# Mutating a minibinder against a META domain-containing protein

The target is a META domain-containing protein from Weeksellaceae.

Target sequence: MKYTIQAILLFFFLGLTSCLPTKTVTESKTVTSEISDLSGKWNIDDGGDYIIFEDATKKMVMKTACGIITADYTKINQAIIFNHLKQVNSDCEIPQNMIQNLQKTAYFKVKSSNQITFYDEAHLEKLTLKLIK

Starting binder: SPEERYLRLAARLMRSRAERQDAVAADPGGPNAERNRRLIVRIDELIVELVENQSSEEVFREVEAFLAAV

Folding the sequences together gives this model.
């Protein structure tokens, strides 16, 4: 609904930028999803395990003490599902609850500039991720 | 809440789409492939409606009816 107003603003903005003198541009912010690109390395639940996301390819790699889980994902706004989970290079059995948490994930919420939480369809928290540099 | 309902429905549509895409890839000339391709088209249409109308009861009910039927 609000995006029809956005079209009018874009026309206004384009006209101004063609005639503007050089000046510092304020950073654009994403209003509806402050973290819309998941790319990077994220700690899981403040532990030693982590997930690497690559939004350009929609691939994820999770590293656990017992091995590696790979998957691809589909993401529309904050809705996200993981597909084709595969355990690779396992030294022990990866906890079933971790696999189920990925399988049940339906969406995420941004908690801060470097923290997201994943939820299932029943709105129960499944994972909390904190961005690592 | 309408936001939670939206997110749940989007996730369910995405899961249905992924399952049908996998089924088509596994047997592209099979008897169900054409039906799954048509359902994928319908799912994509519903996703557009859902994204454009993120708090519409009418759209929510339409998506729920589709998911229940398939």
């Amino acid at each position: 609904m609000k995006y029809t107003i956005q079209a009018i603003l874009l026309f206004f903005f384009l006209g101004l930028t063609s005639c503007l003198p050089t000046k510092t541009v304020t950073e654009s912010k994403t209003v509806t999803s402050e973290i819309s690109d998941l790319s990077g390395k994220w700690n899981i639940d403040d532990g030693g395990d982590y997930i690497i996301f690559e939004d350009a390819t929609k691939k994820m790699v999770m590293k656990t003490a017992c091995g590696i889980i790979t998957a691809d994902y589909t993401k529309i706004n904050q809705a996200i599902i993981f597909n084709h989970l595969k355990q690779v290079n396992s030294d022990c059995e990866i906890p079933q609850n971790m696999i189920q948490n990925l399988q049940k994930t339906a969406y995420f919420k941004v908690k801060s500039s470097n923290q997201i939480t994943f939820y299932d369809e029943a709105h129960l928290e499944k994972l909390t991720l904190k961005l690592i540099k | 809440s309408p936001e939670e309902r939206y997110l749940r429905l989007a996730a369910r549509l995405m899961r249905s789409r992924a399952e049908r895409q996998d089924a088509v890839a596994a047997d592209p000339g099979g008897p169900n492939a054409e039906r799954n391709r048509r359902l994928i088209v319908r799912i994509d249409e519903l996703i557009v409606e859902l994204v454009e109308n993120q708090s519409s009861e009418e759209v929510f009910r339409e998506v729920e009816a589709f998911l229940a039927a398939v």

All structures and outcomes here come from computation, not from laboratory measurement.

## Step 1: I47->W

Problem: I47, on the binder's second helix, just grazes target I76. Is I47->W predicted to improve on the starting design?

Solution: No, it is a large step backward, and the start remains the running best. The variant cannot be placed reliably on the target, perhaps because tryptophan is too bulky here.

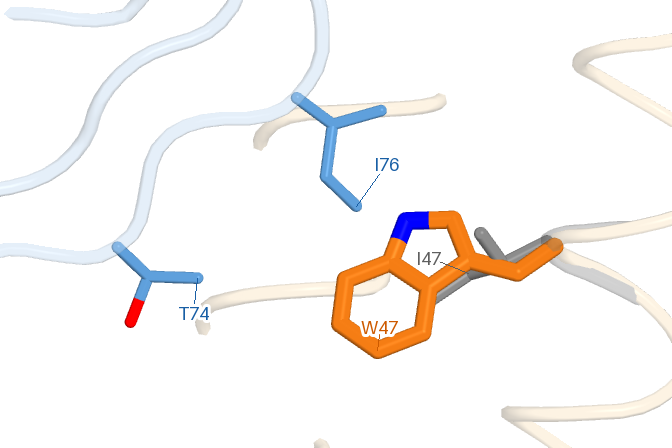
I47->W laid onto the earlier pose, with the old side chain gray, the new one orange, and target T74 and I76 blue. These views use one predicted model apiece and draw its polar contacts as dashes; a bond that most other predictions lack is treated as absent in the text.

## Step 2: M14->L

Problem: M14, on the binder's first helix, rests against target T74, I76, A79, I80 and I81. Is M14->L at least as good as the running best?

Solution: Yes, it is predicted to match it, but is not adopted. The binder shifts, and leucine keeps every partner except I80, suggesting that another aliphatic side chain can serve this largely hydrophobic patch.

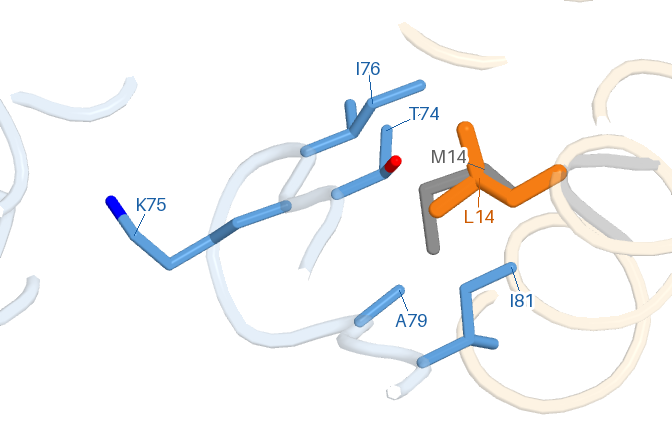
M14->L in the new pose, with target T74, K75, I76, A79 and I81.

## Step 3: L7->I

Problem: Binder L7 nestles against target Q78, A79 and Y107. Would L7->I leave binding unaffected?

Solution: No, predicted binding drops sharply, and leucine stays. No dependable bound arrangement emerges. The two side chains are equal in size, so isoleucine's branching next to the backbone is a likely cause.

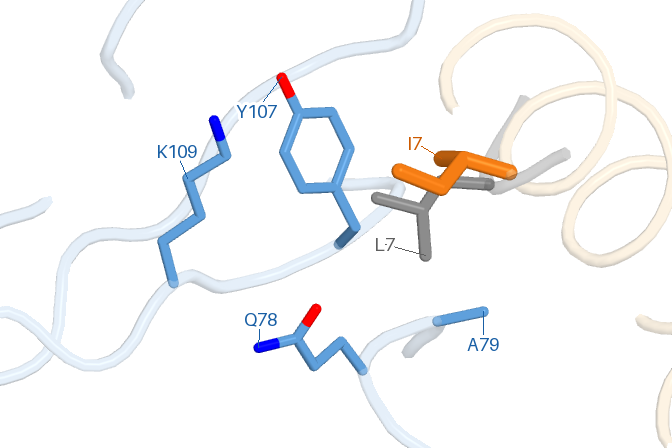
L7->I with target Q78, A79, Y107 and K109.

## Step 4: M14->F

Problem: Binder M14 covers the target patch around I76 and I81. Is M14->F predicted to be an improvement?

Solution: No, it is far worse and is dropped. The modelled complex becomes uncertain. Phenylalanine is hydrophobic too, but its rigid ring probably cannot follow the surface as methionine does.

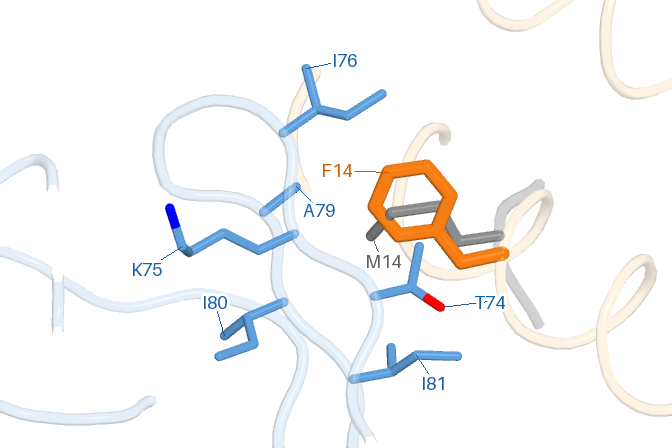
M14->F with target T74, I76, A79 and I81.

## Step 5: R15->T

Problem: Binder R15 lies against target I81, hydrogen-bonds to the backbone of target K104 and T105, and forms a salt bridge with target E121. Does R15->T at least equal the running best?

Solution: No, it is predicted to fall far short, so arginine stays. The variant has no trustworthy placement, and threonine is probably too short to reach those polar partners.

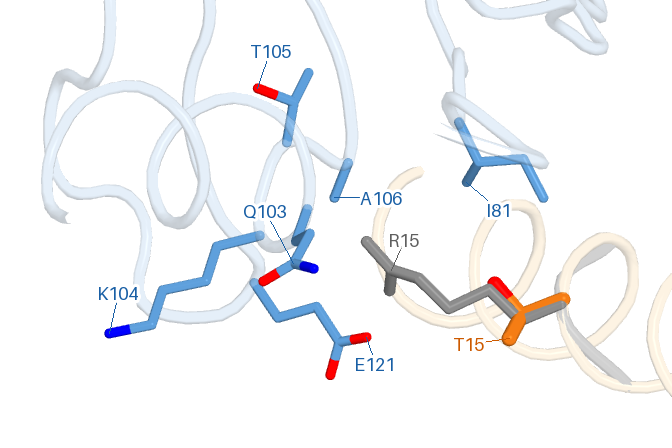
R15->T on the earlier pose, with target I81, K104, T105 and E121.

## Step 6: E3->R

Problem: E3, early in the binder's first helix, has no lasting contact with the target. Is it true that E3->R leaves binding unchanged?

Solution: No, predicted binding rises, and this becomes the running best. R3 hydrogen-bonds to target Q78, while binder M14 gains contact with target K75. Arginine's length and hydrogen-bond donors plausibly let it engage a loop that glutamate leaves unused.

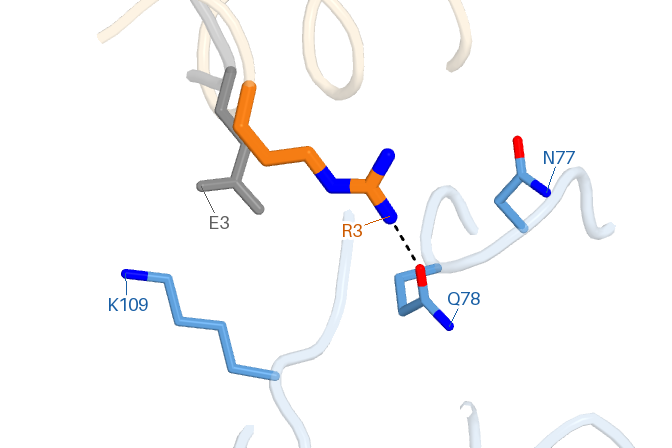
E3->R with target N77, Q78 and K109.

## Step 7: R15->M

Problem: Binder R15 now engages the target at I81, E121 and the T105 backbone. Is R15->M expected to beat the running best?

Solution: No, it is a major setback and is discarded. Methionine still lies against target I81 but makes neither the hydrogen bond nor the salt bridge, suggesting that hydrophobic contact alone is insufficient here.

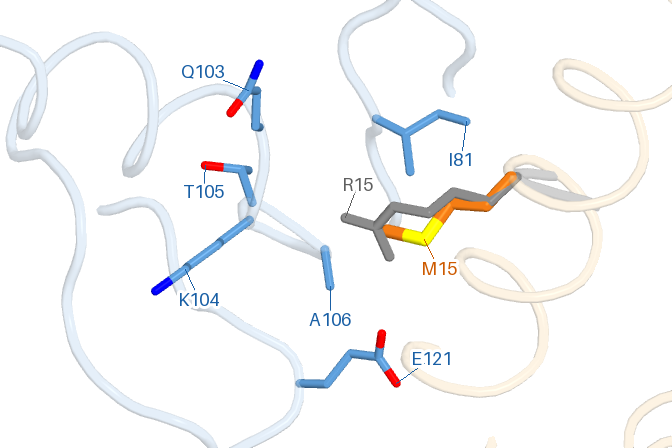
R15->M with target I81, T105 and E121.

## Step 8: P2->I

Problem: P2, at the start of the binder's first helix, makes no consistent target contact. Does P2->I clear the bar set by the running best?

Solution: Yes, it is predicted to surpass it and is carried forward alongside R3. Isoleucine has no regular target partner either, so the contacts do not explain the gain.

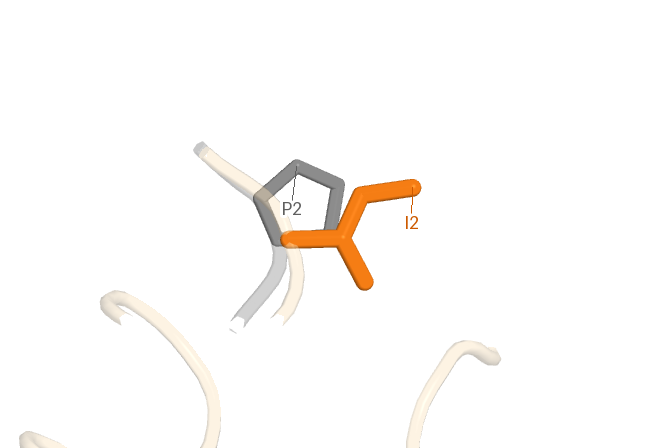
P2->I, with no target residue near enough to draw.

## Step 9: M14->W

Problem: Binder M14 touches target T74, K75, I76, A79, I80 and I81. Would binding be unaffected by M14->W?

Solution: No, predicted binding falls steeply, and methionine is retained. No convincing complex forms in the prediction, likely because the large indole ring overcrowds this closely packed spot.

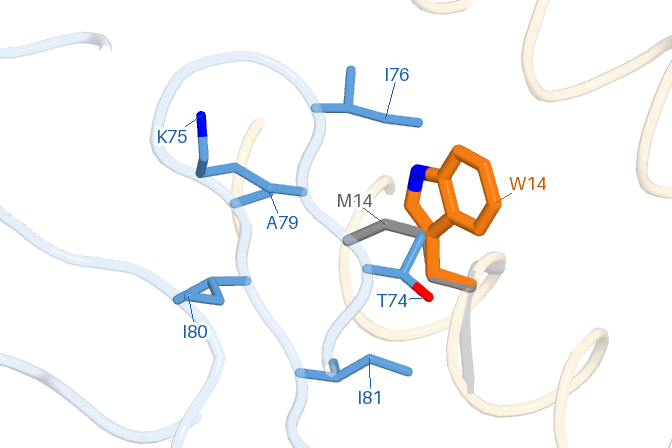
M14->W on the earlier pose, with target T74, I76, A79 and I81.

## Step 10: R15->P

Problem: Binder R15 meets target I81 and E121 and hydrogen-bonds to the target backbone at Q103 and T105. Is R15->P a predicted improvement?

Solution: No, it is much worse and is set aside. The binder's position becomes uncertain. Proline cannot supply arginine's polar contacts and may also distort the first helix.

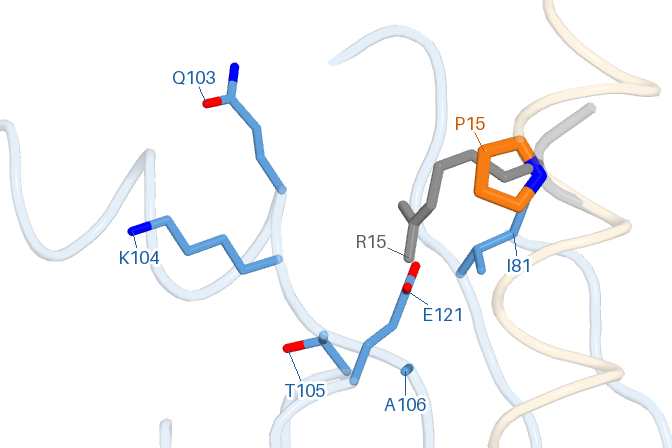
R15->P on the earlier pose, with target I81, Q103, T105 and E121.

## Step 11: R12->Y

Problem: Binder R12 leans on target E121 and forms a salt bridge with it. Is R12->Y at least as good as the running best?

Solution: No, it falls far short in the prediction, and R12 stays. Tyrosine still touches E121 but cannot pair with its charge. That loss may contribute, as may a poor fit of the large ring.

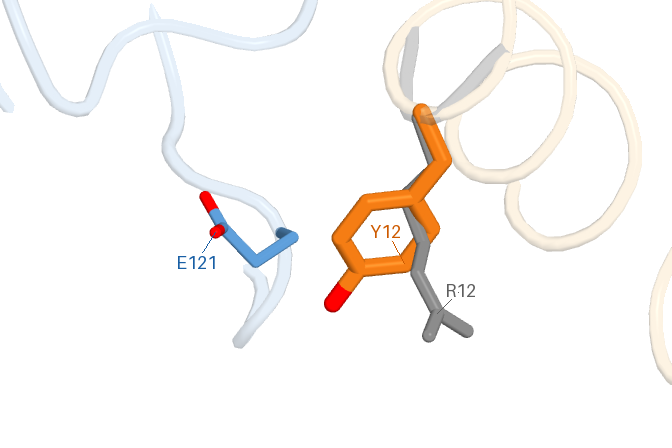
R12->Y beside target E121.

## Step 12: R15->S

Problem: Binder R15 still links target I81, Q103, T105 and E121. Is it true that R15->S makes no difference to binding?

Solution: No, computed binding drops heavily, and the mutation is not kept. Serine only brushes target I81 and loses the polar contacts, presumably because it cannot span the gap.

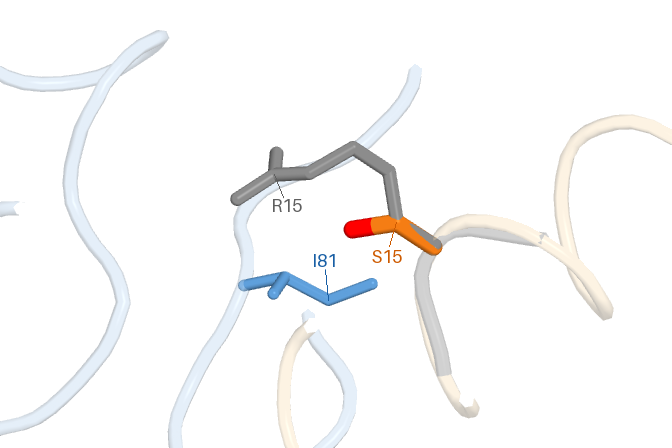
R15->S in the new pose, with target I81.

## Step 13: R8->V

Problem: R8, on the binder's first helix, lies against target E121. Is R8->V predicted to improve on the running best?

Solution: Yes, it is an improvement and joins I2 and R3 in the running best. Valine touches both Y107 and E121 of the target, although binder R12 loses its salt bridge to E121. Nonpolar packing against the tyrosine plausibly outweighs that loss.

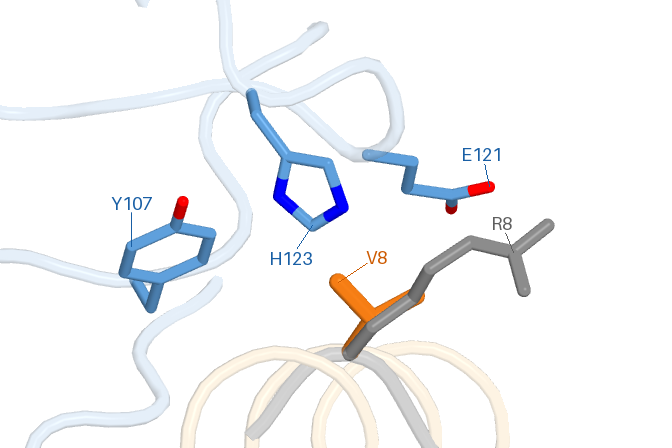
R8->V with target Y107, E121 and H123.

## Step 14: A10->L

Problem: Binder A10 makes only glancing contact with target A79. Does A10->L measure up to the running best?

Solution: Yes, it is predicted to match it, though alanine is kept. Leucine settles against target I76 and A79, but the added contact brings no evident benefit.

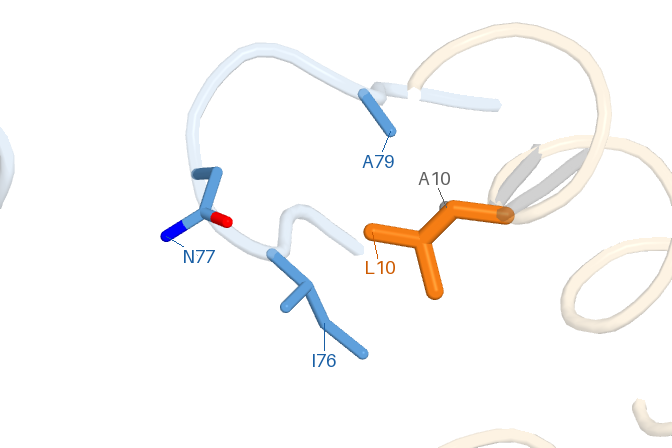
A10->L in the new pose, with target I76, N77 and A79.

## Step 15: M14->L

Problem: Binder M14 contacts target T74, K75, I76, A79, I80 and I81. With the binder now carrying I2, R3 and V8, would M14->L leave binding unaffected?

Solution: Yes, predicted binding is essentially unchanged, and methionine stays. Leucine retains only target T74, I76 and I81, which suggests that aliphatic packing on these residues does much of the work.

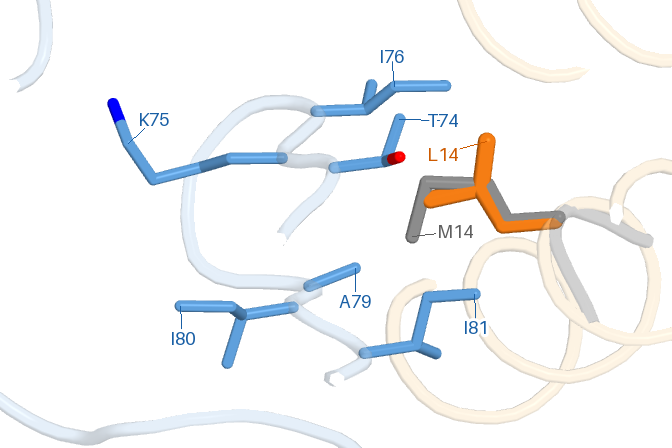
M14->L with target T74, K75, I76, A79, I80 and I81.

## Step 16: M14->Y

Problem: Binder M14 lies across the target strands bearing T74 and I81. Is M14->Y expected to be an improvement?

Solution: No, it is a large step backward and is dropped. Tyrosine touches target T74, I76 and I81, and binder V51 gains contact with I76. Leucine has the same partners without the penalty, so the ring's shape or bulk is probably responsible.

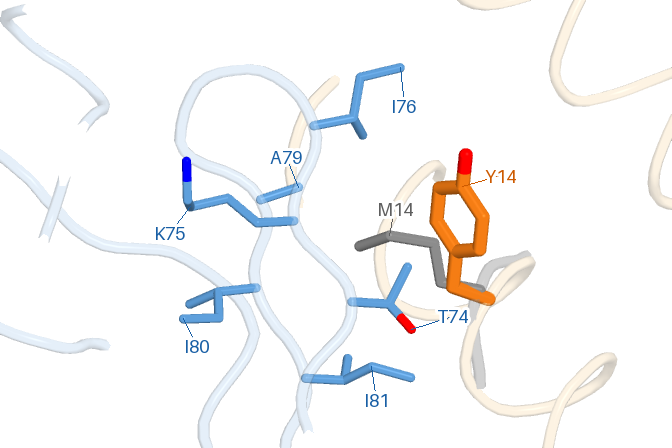
M14->Y with target T74, I76, A79 and I81.

## Step 17: M14->N

Problem: Binder M14 offers a nonpolar surface to target I76, A79, I81 and their neighbors. Does M14->N at least match the running best?

Solution: No, it is predicted to fall short and is not adopted. Asparagine keeps only target T74 and I81. A short polar amide is likely a poor partner for this patch.

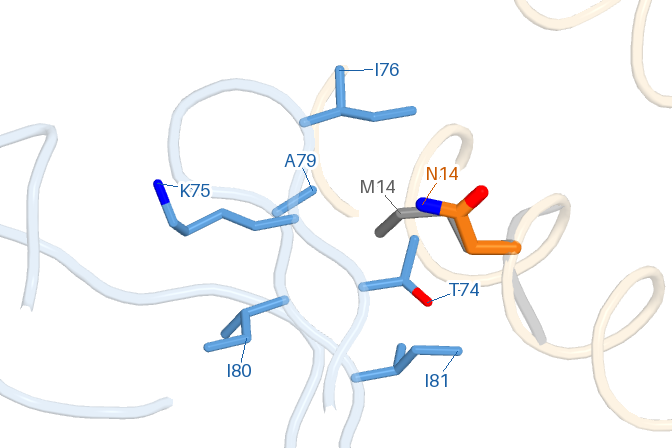
M14->N with target T74, I76, A79 and I81.

## Step 18: Y6->I

Problem: Binder Y6 hydrogen-bonds to N77 in a target loop. Is it true that Y6->I leaves binding as it is?

Solution: No, predicted binding drops, so tyrosine remains. Isoleucine finds no lasting partner, though binder R15 gains a hydrogen bond to the backbone of target K104. Losing tyrosine's reach and its bond to N77 is the likely cost.

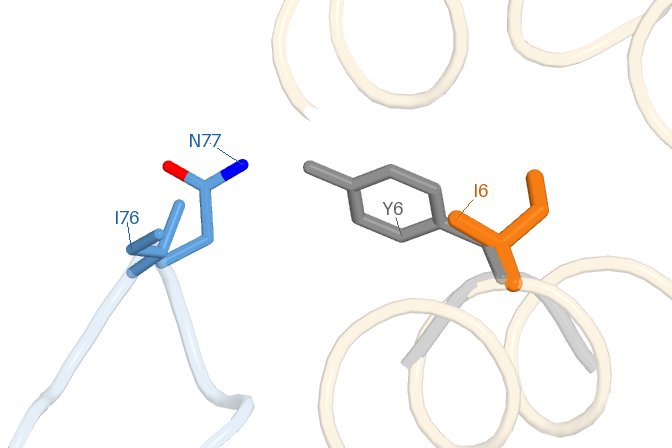
Y6->I with target I76 and N77.

## Step 19: R12->H

Problem: Binder R12 now touches target E121 without a salt bridge. Is R12->H predicted to improve on the running best?

Solution: No, the two are roughly equal, and arginine stays. Histidine rests against E121 and hydrogen-bonds to it, while binder R15 loses its salt bridge there. The gain and loss may offset each other.

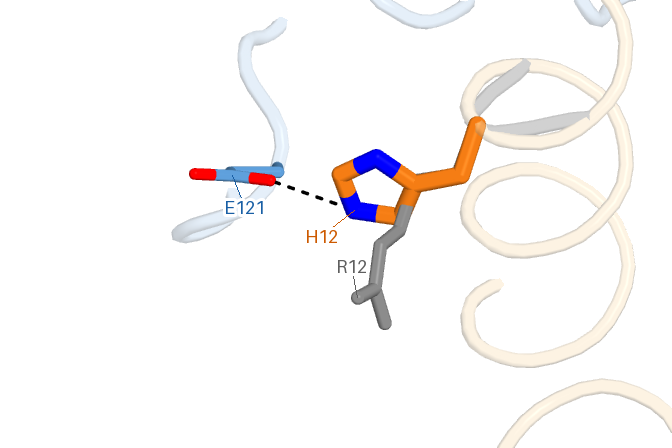
R12->H in the new pose, with target E121.

## The overall best: P2->I + E3->R + R8->V

The running best from step 13 is the overall best. It is predicted to bind far better than the start, and its interface is modelled with confidence.

Final binder: SIRERYLVLAARLMRSRAERQDAVAADPGGPNAERNRRLIVRIDELIVELVENQSSEEVFREVEAFLAAV

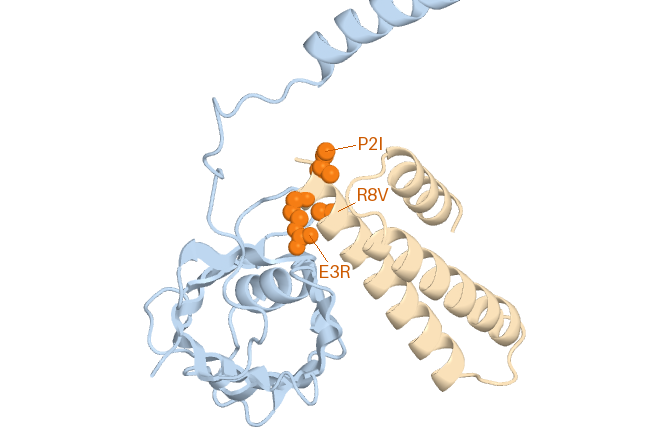
The whole final complex, with the target pale blue, the binder pale orange and the side chains from P2->I + E3->R + R8->V as orange spheres.

## What this target wants from a binder

The predictions favor an interface carried by the binder's first helix, especially positions 7, 14 and 15. Position 14 needs methionine or leucine against the target strands around I76 and I81; aromatic rings cost a great deal, and asparagine also loses ground. Position 15 favors arginine, which can lie against target I81 while reaching the T105 backbone and E121. Threonine, serine, methionine and proline all fare far worse. At position 7, leucine suits target Q78, A79 and Y107, and even isoleucine is a poor substitute.

Around this core, the predictions favor binder R3 and Y6 for hydrogen bonds to target Q78 and N77, and a small hydrophobic V8 against target Y107. Isoleucine is preferred to proline at position 2, for reasons the contacts do not show. Position 12 accepts arginine or histidine beside target E121, and position 10 accepts alanine or leucine. Tyrosine at position 12 and tryptophan at position 47 are best avoided.